Scientist: The target is a gelsolin-like domain-containing protein from a Candidatus Helarchaeota archaeon: MSEPKIYHVIKGKLVEIKSAIFANGDSYVVEDPNRKILWIWIGSKSTVDEKFAAAEITQSELIKEHREFEIKSIEEGNEPNEFLDLFGESIKFVEGDVHSLLKHRENK

The starting nanobody, numbered sequentially, is: QVQLVESGGGLVQAGGSLRLSCGASGTLDSFLFMGWYRQASGKQRELVASISNGGSTSYADSVKGRFTISRDNAKNTVYLQMNSLKPEDTAVYYCKAILVRVSDDNSYWGQGTQVTVSS

Modelled complex:
């Protein structure tokens, strides 16, 4: 079974990743083409600026192939069943972020 | 096209309170996030509070515990309750919204309302 397309939000860009390993310091975008939704998963340690940036980046980076899609945001811990069903049992939630060397000492 | 109109700014003494309103010309359900930014003279705009269409809120550290963002879907309005105001809160406050729908015109700014906090 093919995995849904997953993007990691990194420094103003979306970077496609293959595994559904979501760090609580970061945000992720998941395509749901059957429902015409772009899900934004927001880690519990994300700042207010990072949440807005994730939405803006999703709009700007994914517009060409996703016109008329709707964006839905998910706060970590409040994942809807529709979102979880995209992954079955393969989704994992971890502590940290992709830039842990730069964020190690922040203790959020 | 959506218009955002801020109101409720003014002159207030330190320690006082103000409530800002951001009225939208359309339903708030069309927005993924709405937020309040502020810009002090000579400084960059900073995001101080946000609310999602599901009601989740977030705040900048500088205003946590003093500011509260809320929404009234029936009035298509988002509010910023500002308590315990300090002179450092003096700024033009702007409302911003980001649309749920993926489109070319996906975000909107209001024109701003001045808040001045005197000592």
């Amino acid at each position: 079974m093919s995995e849904p397309k997953i993007y990691h939000v990194i420094k103003g860009k979306l970077v496609e990743i293959k595994s559904a390993i979501f760090a609580n310091g970061d945000s992720y975008v998941v395509e749901d083409p059957n429902r015409k939704i772009l899900w934004i998963w927001i880690g519990s340690k994300s700042t207010v600026d990072e949440k807005f940036a994730a939405a803006e980046i999703t709009q700007s980076e994914l517009i060409k192939e996703h016109r008329e899609f709707e964006i839905k945001s998910i706060e970590e811990g409040n994942e809807p069943n529709e979102f979880l069903d995209l992954f079955g049992e393969s989704i994992k939630f971890v502590e940290g972020d992709v830039h842990s060397l730069l964020k190690h000492r922040e203790n959020k | 096209q959506v218009q955002l109109v801020e109101s409720g700014g003014g002159l207030v003494q330190a320690g006082g309170s103000l409530r800002l309103s951001c009225g939208a010309s359309g339903t708030l359900d069309s927005f993924l996030f709405m937020g309040w930014y502020r810009q002090a003279s000579g400084k960059q705009r900073e995001l101080v509070a946000s609310i999602s269409n599901g009601g989740s809120t977030s705040y900048a550290d500088s205003v946590k515990g003093r500011f509260t963002i809320s929404r009234d879907n029936a009035k298509n309005t988002v509010y910023l309750q500002m308590n315990s105001l300090k002179p450092e809160d003096t700024a033009v406050y702007y409302c911003k919204a980001i649309l749920v729908r993926v489109s070319d015109d996906n975000s909107y700014w209001g024109q701003g309302t001045q808040v001045t906090v005197s000592s």

Colleague: All structures and outcomes here are computed predictions, with no measured affinity behind them.

Scientist: What does S103F do? In the nanobody's CDR3, Ser103 hydrogen-bonds through backbone to target Gln59.

Colleague: It is predicted to diminish binding sharply. No reliable pose emerges, perhaps because the ring crowds the loop.

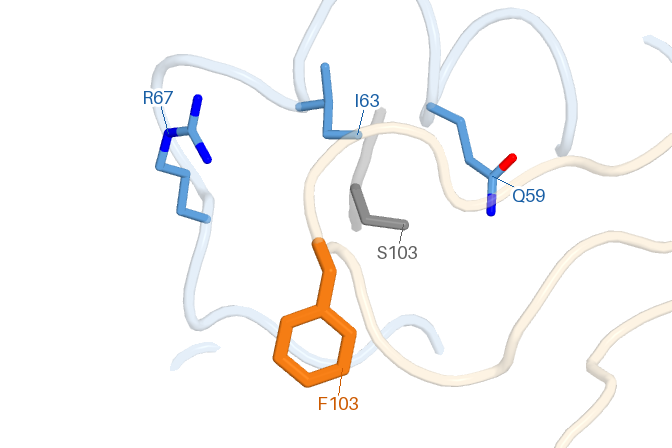
S103F near target Gln59, Ile63 and Arg67, with the old side chain gray, the new one orange and target residues blue. In every panel, a dashed line is a polar contact in that particular model; only those that persist from model to model count as bonds in the text.

Scientist: And S103N, a polar replacement for that serine?

Colleague: Predicted binding is greatly reduced, and the complex is again uncertain. Polarity alone seems insufficient.

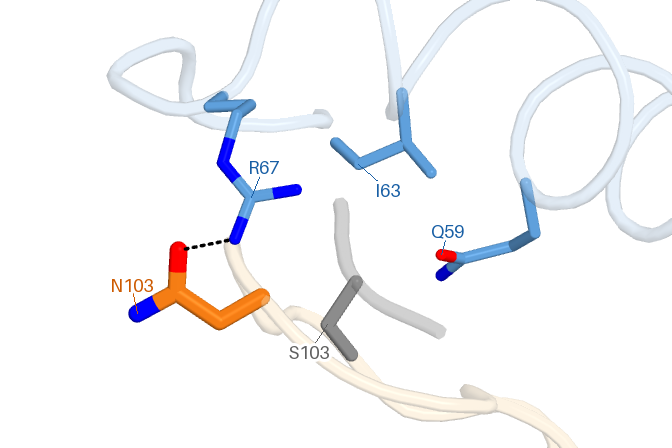
S103N beside target Gln59, Ile63 and Arg67.

Scientist: S103T keeps the hydroxyl and adds a methyl.

Colleague: It underperforms in silico, though less severely. Thr103 grazes target Ile63 and loses the Gln59 bond. Binder Phe33 gains contact with target Ser73, while binder Asp104 leaves Ile63. Even a methyl may disturb this loop.

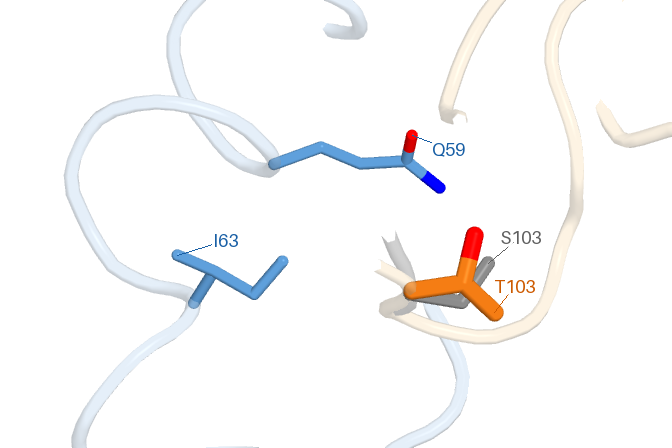
S103T with target Gln59 and Ile63.

Scientist: What about S58D in CDR2? Ser58 rests against target Val48 and hydrogen-bonds to Lys51.

Colleague: It is far inferior by the score, with no dependable pose. Aspartate might pair with lysine, but burying its charge against valine could cost more.

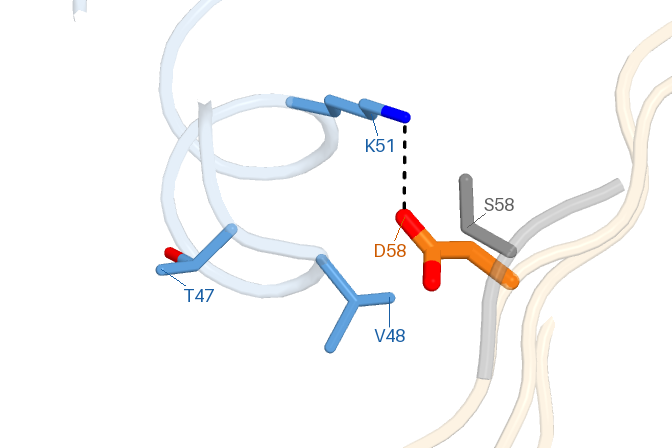
S58D near target Thr47, Val48 and Lys51.

Scientist: Consider F33M+L99N+V100L. Phe33 in CDR1 contacts target Phe52 and Ala55. In CDR3, Leu99 makes a backbone hydrogen bond to target Gln59, and Val100 touches target Glu70 and pairs backbones with Ile71.

Colleague: Predicted binding is much reduced. Met33 lies against target Lys51 and Phe52, the other two positions keep their contacts, and binder Asp104 leaves target Ile63. No single mutation can be blamed from this.

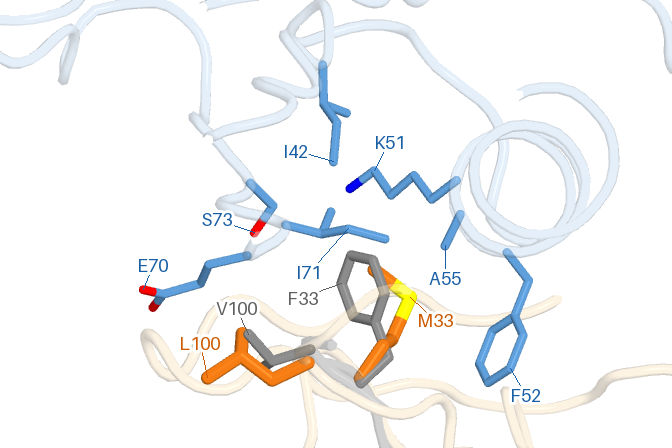
F33M and V100L with target Lys51, Phe52, Ala55, Glu70 and Ile71.

Scientist: How does M34F fare? Met34 in CDR1 only brushes target Phe52.

Colleague: It underperforms badly in silico and yields no trustworthy complex. This position usually faces a nanobody's core, where a ring may fit poorly.

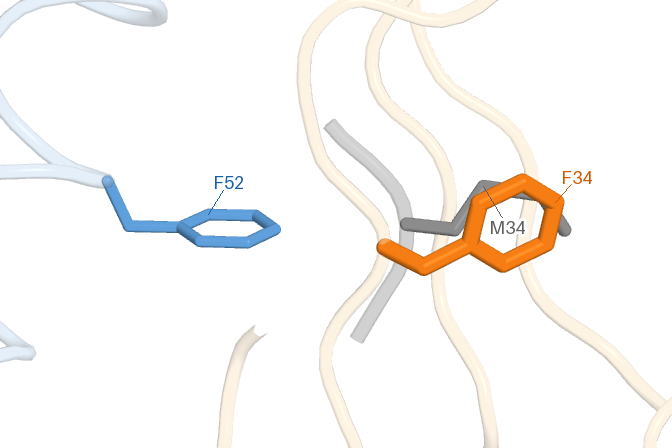
M34F and target Phe52.

Scientist: F33H puts a polar ring where Phe33 meets target Phe52 and Ala55.

Colleague: That is predicted to diminish binding greatly, leaving the pose unresolved. Histidine may be a poor substitute for the hydrophobic cover.

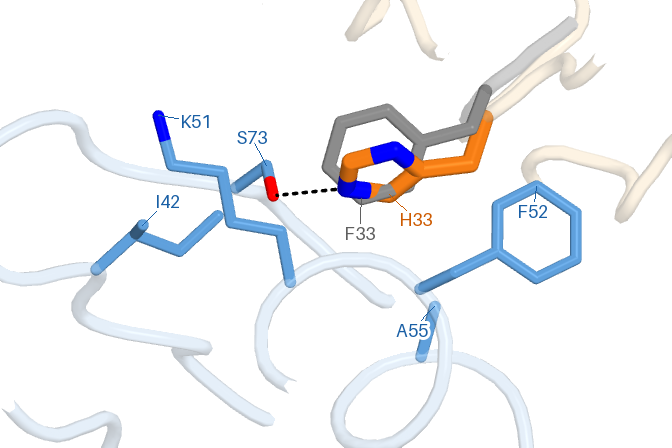
F33H near target Lys51, Phe52 and Ala55.

Scientist: What about S103L, replacing the serine by target Gln59?

Colleague: It is markedly inferior by the score, without a credible pose. Every larger residue tried here does worse, polar or not, suggesting limited room.

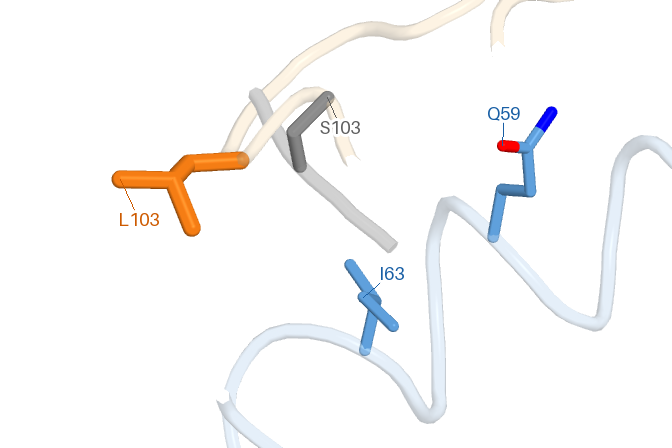
S103L beside target Gln59 and Ile63.

Scientist: And L99M, where leucine makes the backbone bond to target Gln59?

Colleague: Predicted binding is improved, so this becomes the working design. Met99 keeps that bond, and binder Asp104 leaves target Ile63. The contacts don't explain the gain.

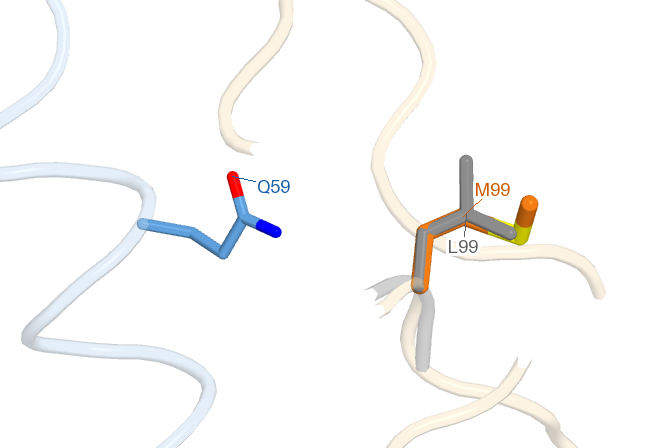
L99M with target Gln59.

Scientist: What does F33M do alone on that background? Phe33 now contacts target Ile42, Lys51, Phe52 and Ala55.

Colleague: Predicted binding is essentially unchanged, and the working design keeps Phe33. Methionine retains only the Phe52 contact, so covering that ring may matter most.

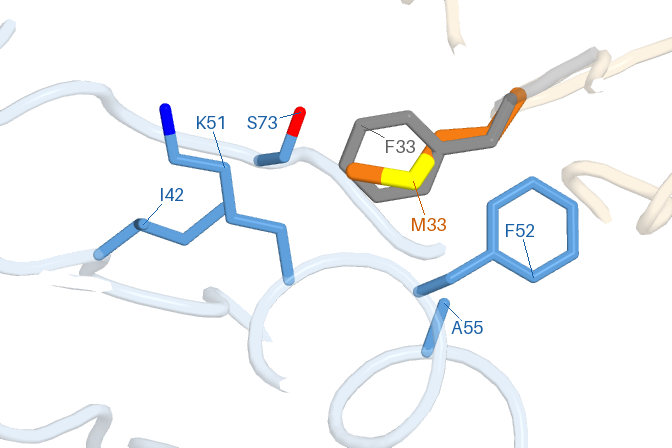
F33M among target Ile42, Lys51, Phe52 and Ala55.

Scientist: Take F33K+G35S+I98L. Phe33 covers that same patch, Gly35 in CDR1 skims target Phe52, and Ile98 in CDR3 contacts target Phe52, Ala55 and Glu56.

Colleague: The mutant falls far behind in silico, with no convincing pose. Lysine could repel target Lys51, or the other mutations could disrupt packing around Phe52. Their effects can't be separated.

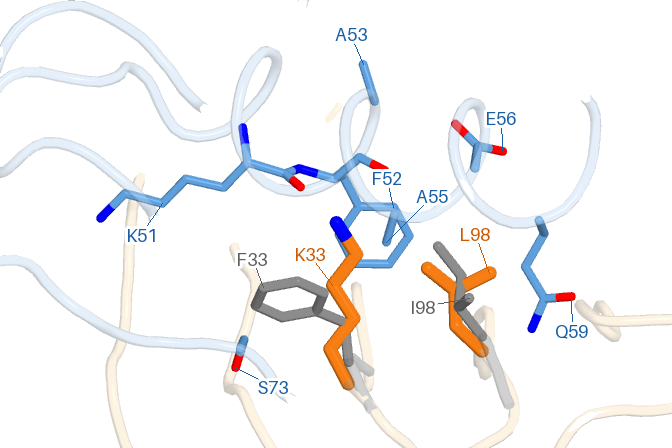
F33K and I98L laid onto the earlier design's pose, near target Lys51, Phe52, Ala55 and Glu56.

Scientist: How about F33M+M34V+V100R? Phe33 and, faintly, Met34 meet target Phe52, while Val100 lies along target Glu70 and Ile71.

Colleague: This is predicted to boost binding and becomes the working design. Arg100 forms a salt bridge with Glu70 and keeps the backbone pairing with Ile71. Met33 contacts target Lys51 and Phe52, which Val34 still only brushes. Binder Leu32 gains target Ala55, while binder Ser58 loses its Lys51 hydrogen bond. The charge pair plausibly helps, but no mutant isolates it.

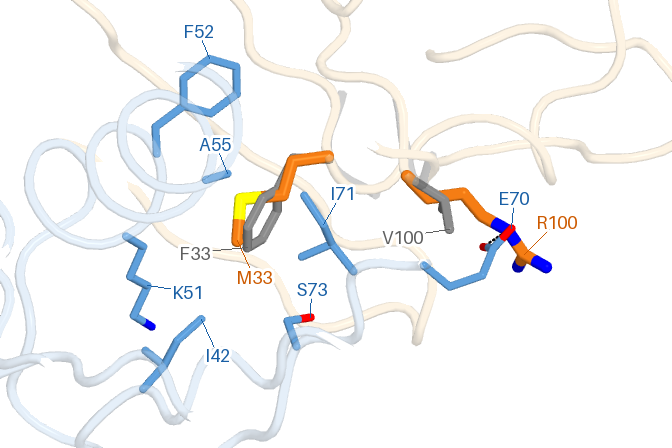
F33M and V100R with target Lys51, Phe52, Glu70 and Ile71.

Scientist: Then V34W, at that marginal contact with target Phe52?

Colleague: Predicted binding is steeply reduced. Tryptophan hardly reaches Phe52 either, binder Leu32 loses target Ala55, and binder Arg101 loses a salt bridge with target Glu70. As with phenylalanine, bulk here may distort the nanobody.

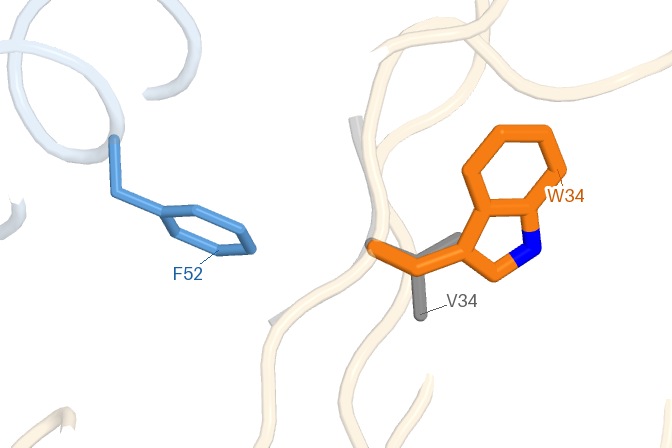
V34W and target Phe52.

Scientist: What does V102T do? Val102 in CDR3 contacts target Ile63, His66, Arg67, Phe69 and Ile71, pairing backbones with Glu68 and Phe69.

Colleague: It is far inferior by the score. Thr102 still touches Ile63, Phe69 and Ile71, and hydrogen-bonds to the backbone of His66, Glu68 and Phe69. The backbone bond to target Gln59 from binder Arg101 disappears, and one from binder Asn106 appears. The new bonds may not repay burying a hydroxyl among hydrophobic residues.

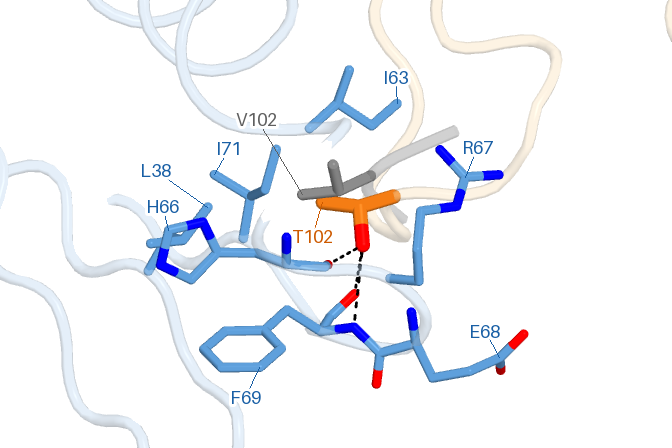
V102T among target Ile63, His66, Glu68, Phe69 and Ile71.

Scientist: And V102F, replacing the same valine?

Colleague: It outperforms in silico and is the new working design. Phe102 lies against target Ile63, Lys64 and Arg67, giving up the backbone pairing. A broad ring on isoleucine and the carbon stems of those basic residues may more than compensate.

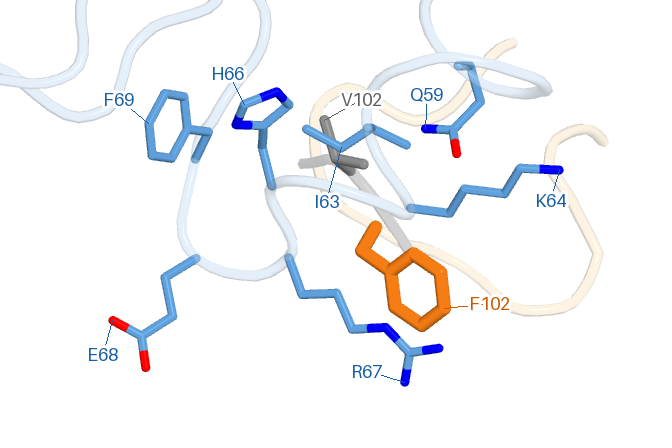
V102F with target Ile63, Lys64, Arg67 and Phe69.

Scientist: Consider L32W+Y59M+F102R. Leu32 in CDR1 contacts target Ala55, Ile71 and Lys72, Tyr59 in CDR2 grazes target Val48, and Phe102 sits as you describe.

Colleague: Together they are predicted to diminish binding heavily, and no firm pose results. Tryptophan might be too large, or arginine might repel target Lys64 and Arg67, but neither is tested alone.

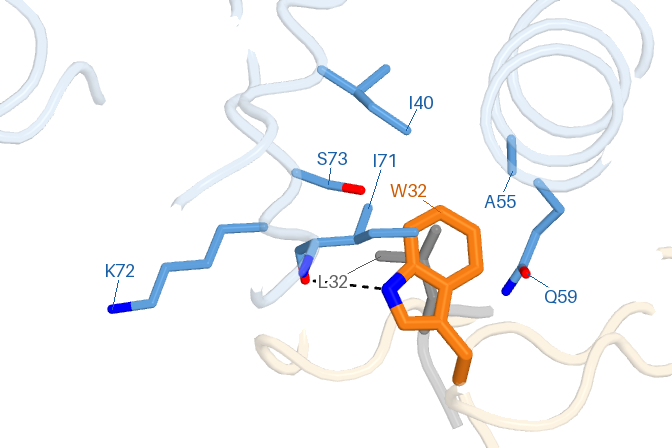
L32W near target Ala55, Ile71 and Lys72.

Scientist: What about M33E+Y59H+K96R? Met33 now contacts target Phe52 and Ala55, and Tyr59 grazes target Val48. Lys96 in CDR3 rests on Phe52 and forms a salt bridge with target Glu56.

Colleague: Predicted binding is about the same, so the working design stands. Glu33 keeps methionine's contacts and adds a salt bridge with target Lys51, while His59 and Arg96 match their predecessors. Binder Ser56 gains a backbone bond to Lys51, but binder Ser58 leaves Lys51 and binder Asn106 leaves target Gln59. Gains and losses may cancel.

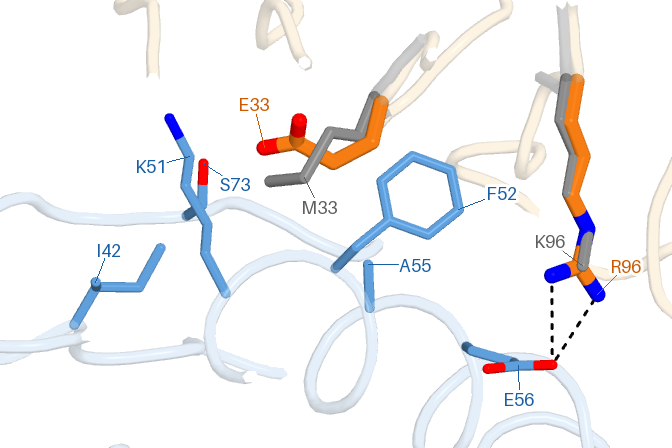
M33E and K96R with target Lys51, Phe52, Ala55 and Glu56.

Scientist: Which design comes out best?

Colleague: The one carrying F33M+M34V+L99M+V100R+V102F. It has a confidently modelled interface and far outperforms the start in silico: QVQLVESGGGLVQAGGSLRLSCGASGTLDSFLMVGWYRQASGKQRELVASISNGGSTSYADSVKGRFTISRDNAKNTVYLQMNSLKPEDTAVYYCKAIMRRFSDDNSYWGQGTQVTVSS

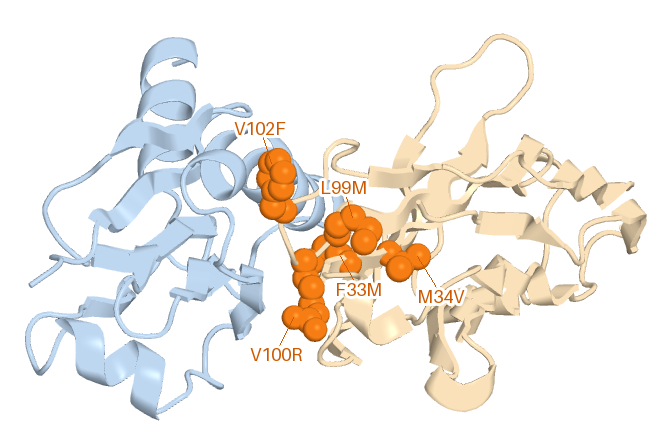
The final complex, with the target pale blue, the nanobody pale orange and side chains that differ from the start as orange spheres.

Scientist: So what does this target want from a binder?

Colleague: The predictions favor hydrophobic cover around the target's helical Phe52 and Ala55, supplied by binder Leu32, Tyr37, Leu47, Ile98 and methionine or phenylalanine at 33. Glutamate at 33 is tolerated in one combination, where it pairs with target Lys51.

The best design also sets positive side chains against the target's acids, with Lys96 at Glu56 and Arg100 and Arg101 at Glu70. Its CDR3 keeps backbone bonds to target Gln59 and Ile71, and binder Ser56 hydrogen-bonds to target Glu75. Methionine is preferred at binder position 99, and phenylalanine at 102, against target Ile63, Lys64 and Arg67.

On the binder, the predictions argue against enlarging Ser103, aromatic rings at 34, histidine at 33, aspartate at 58 and threonine at 102.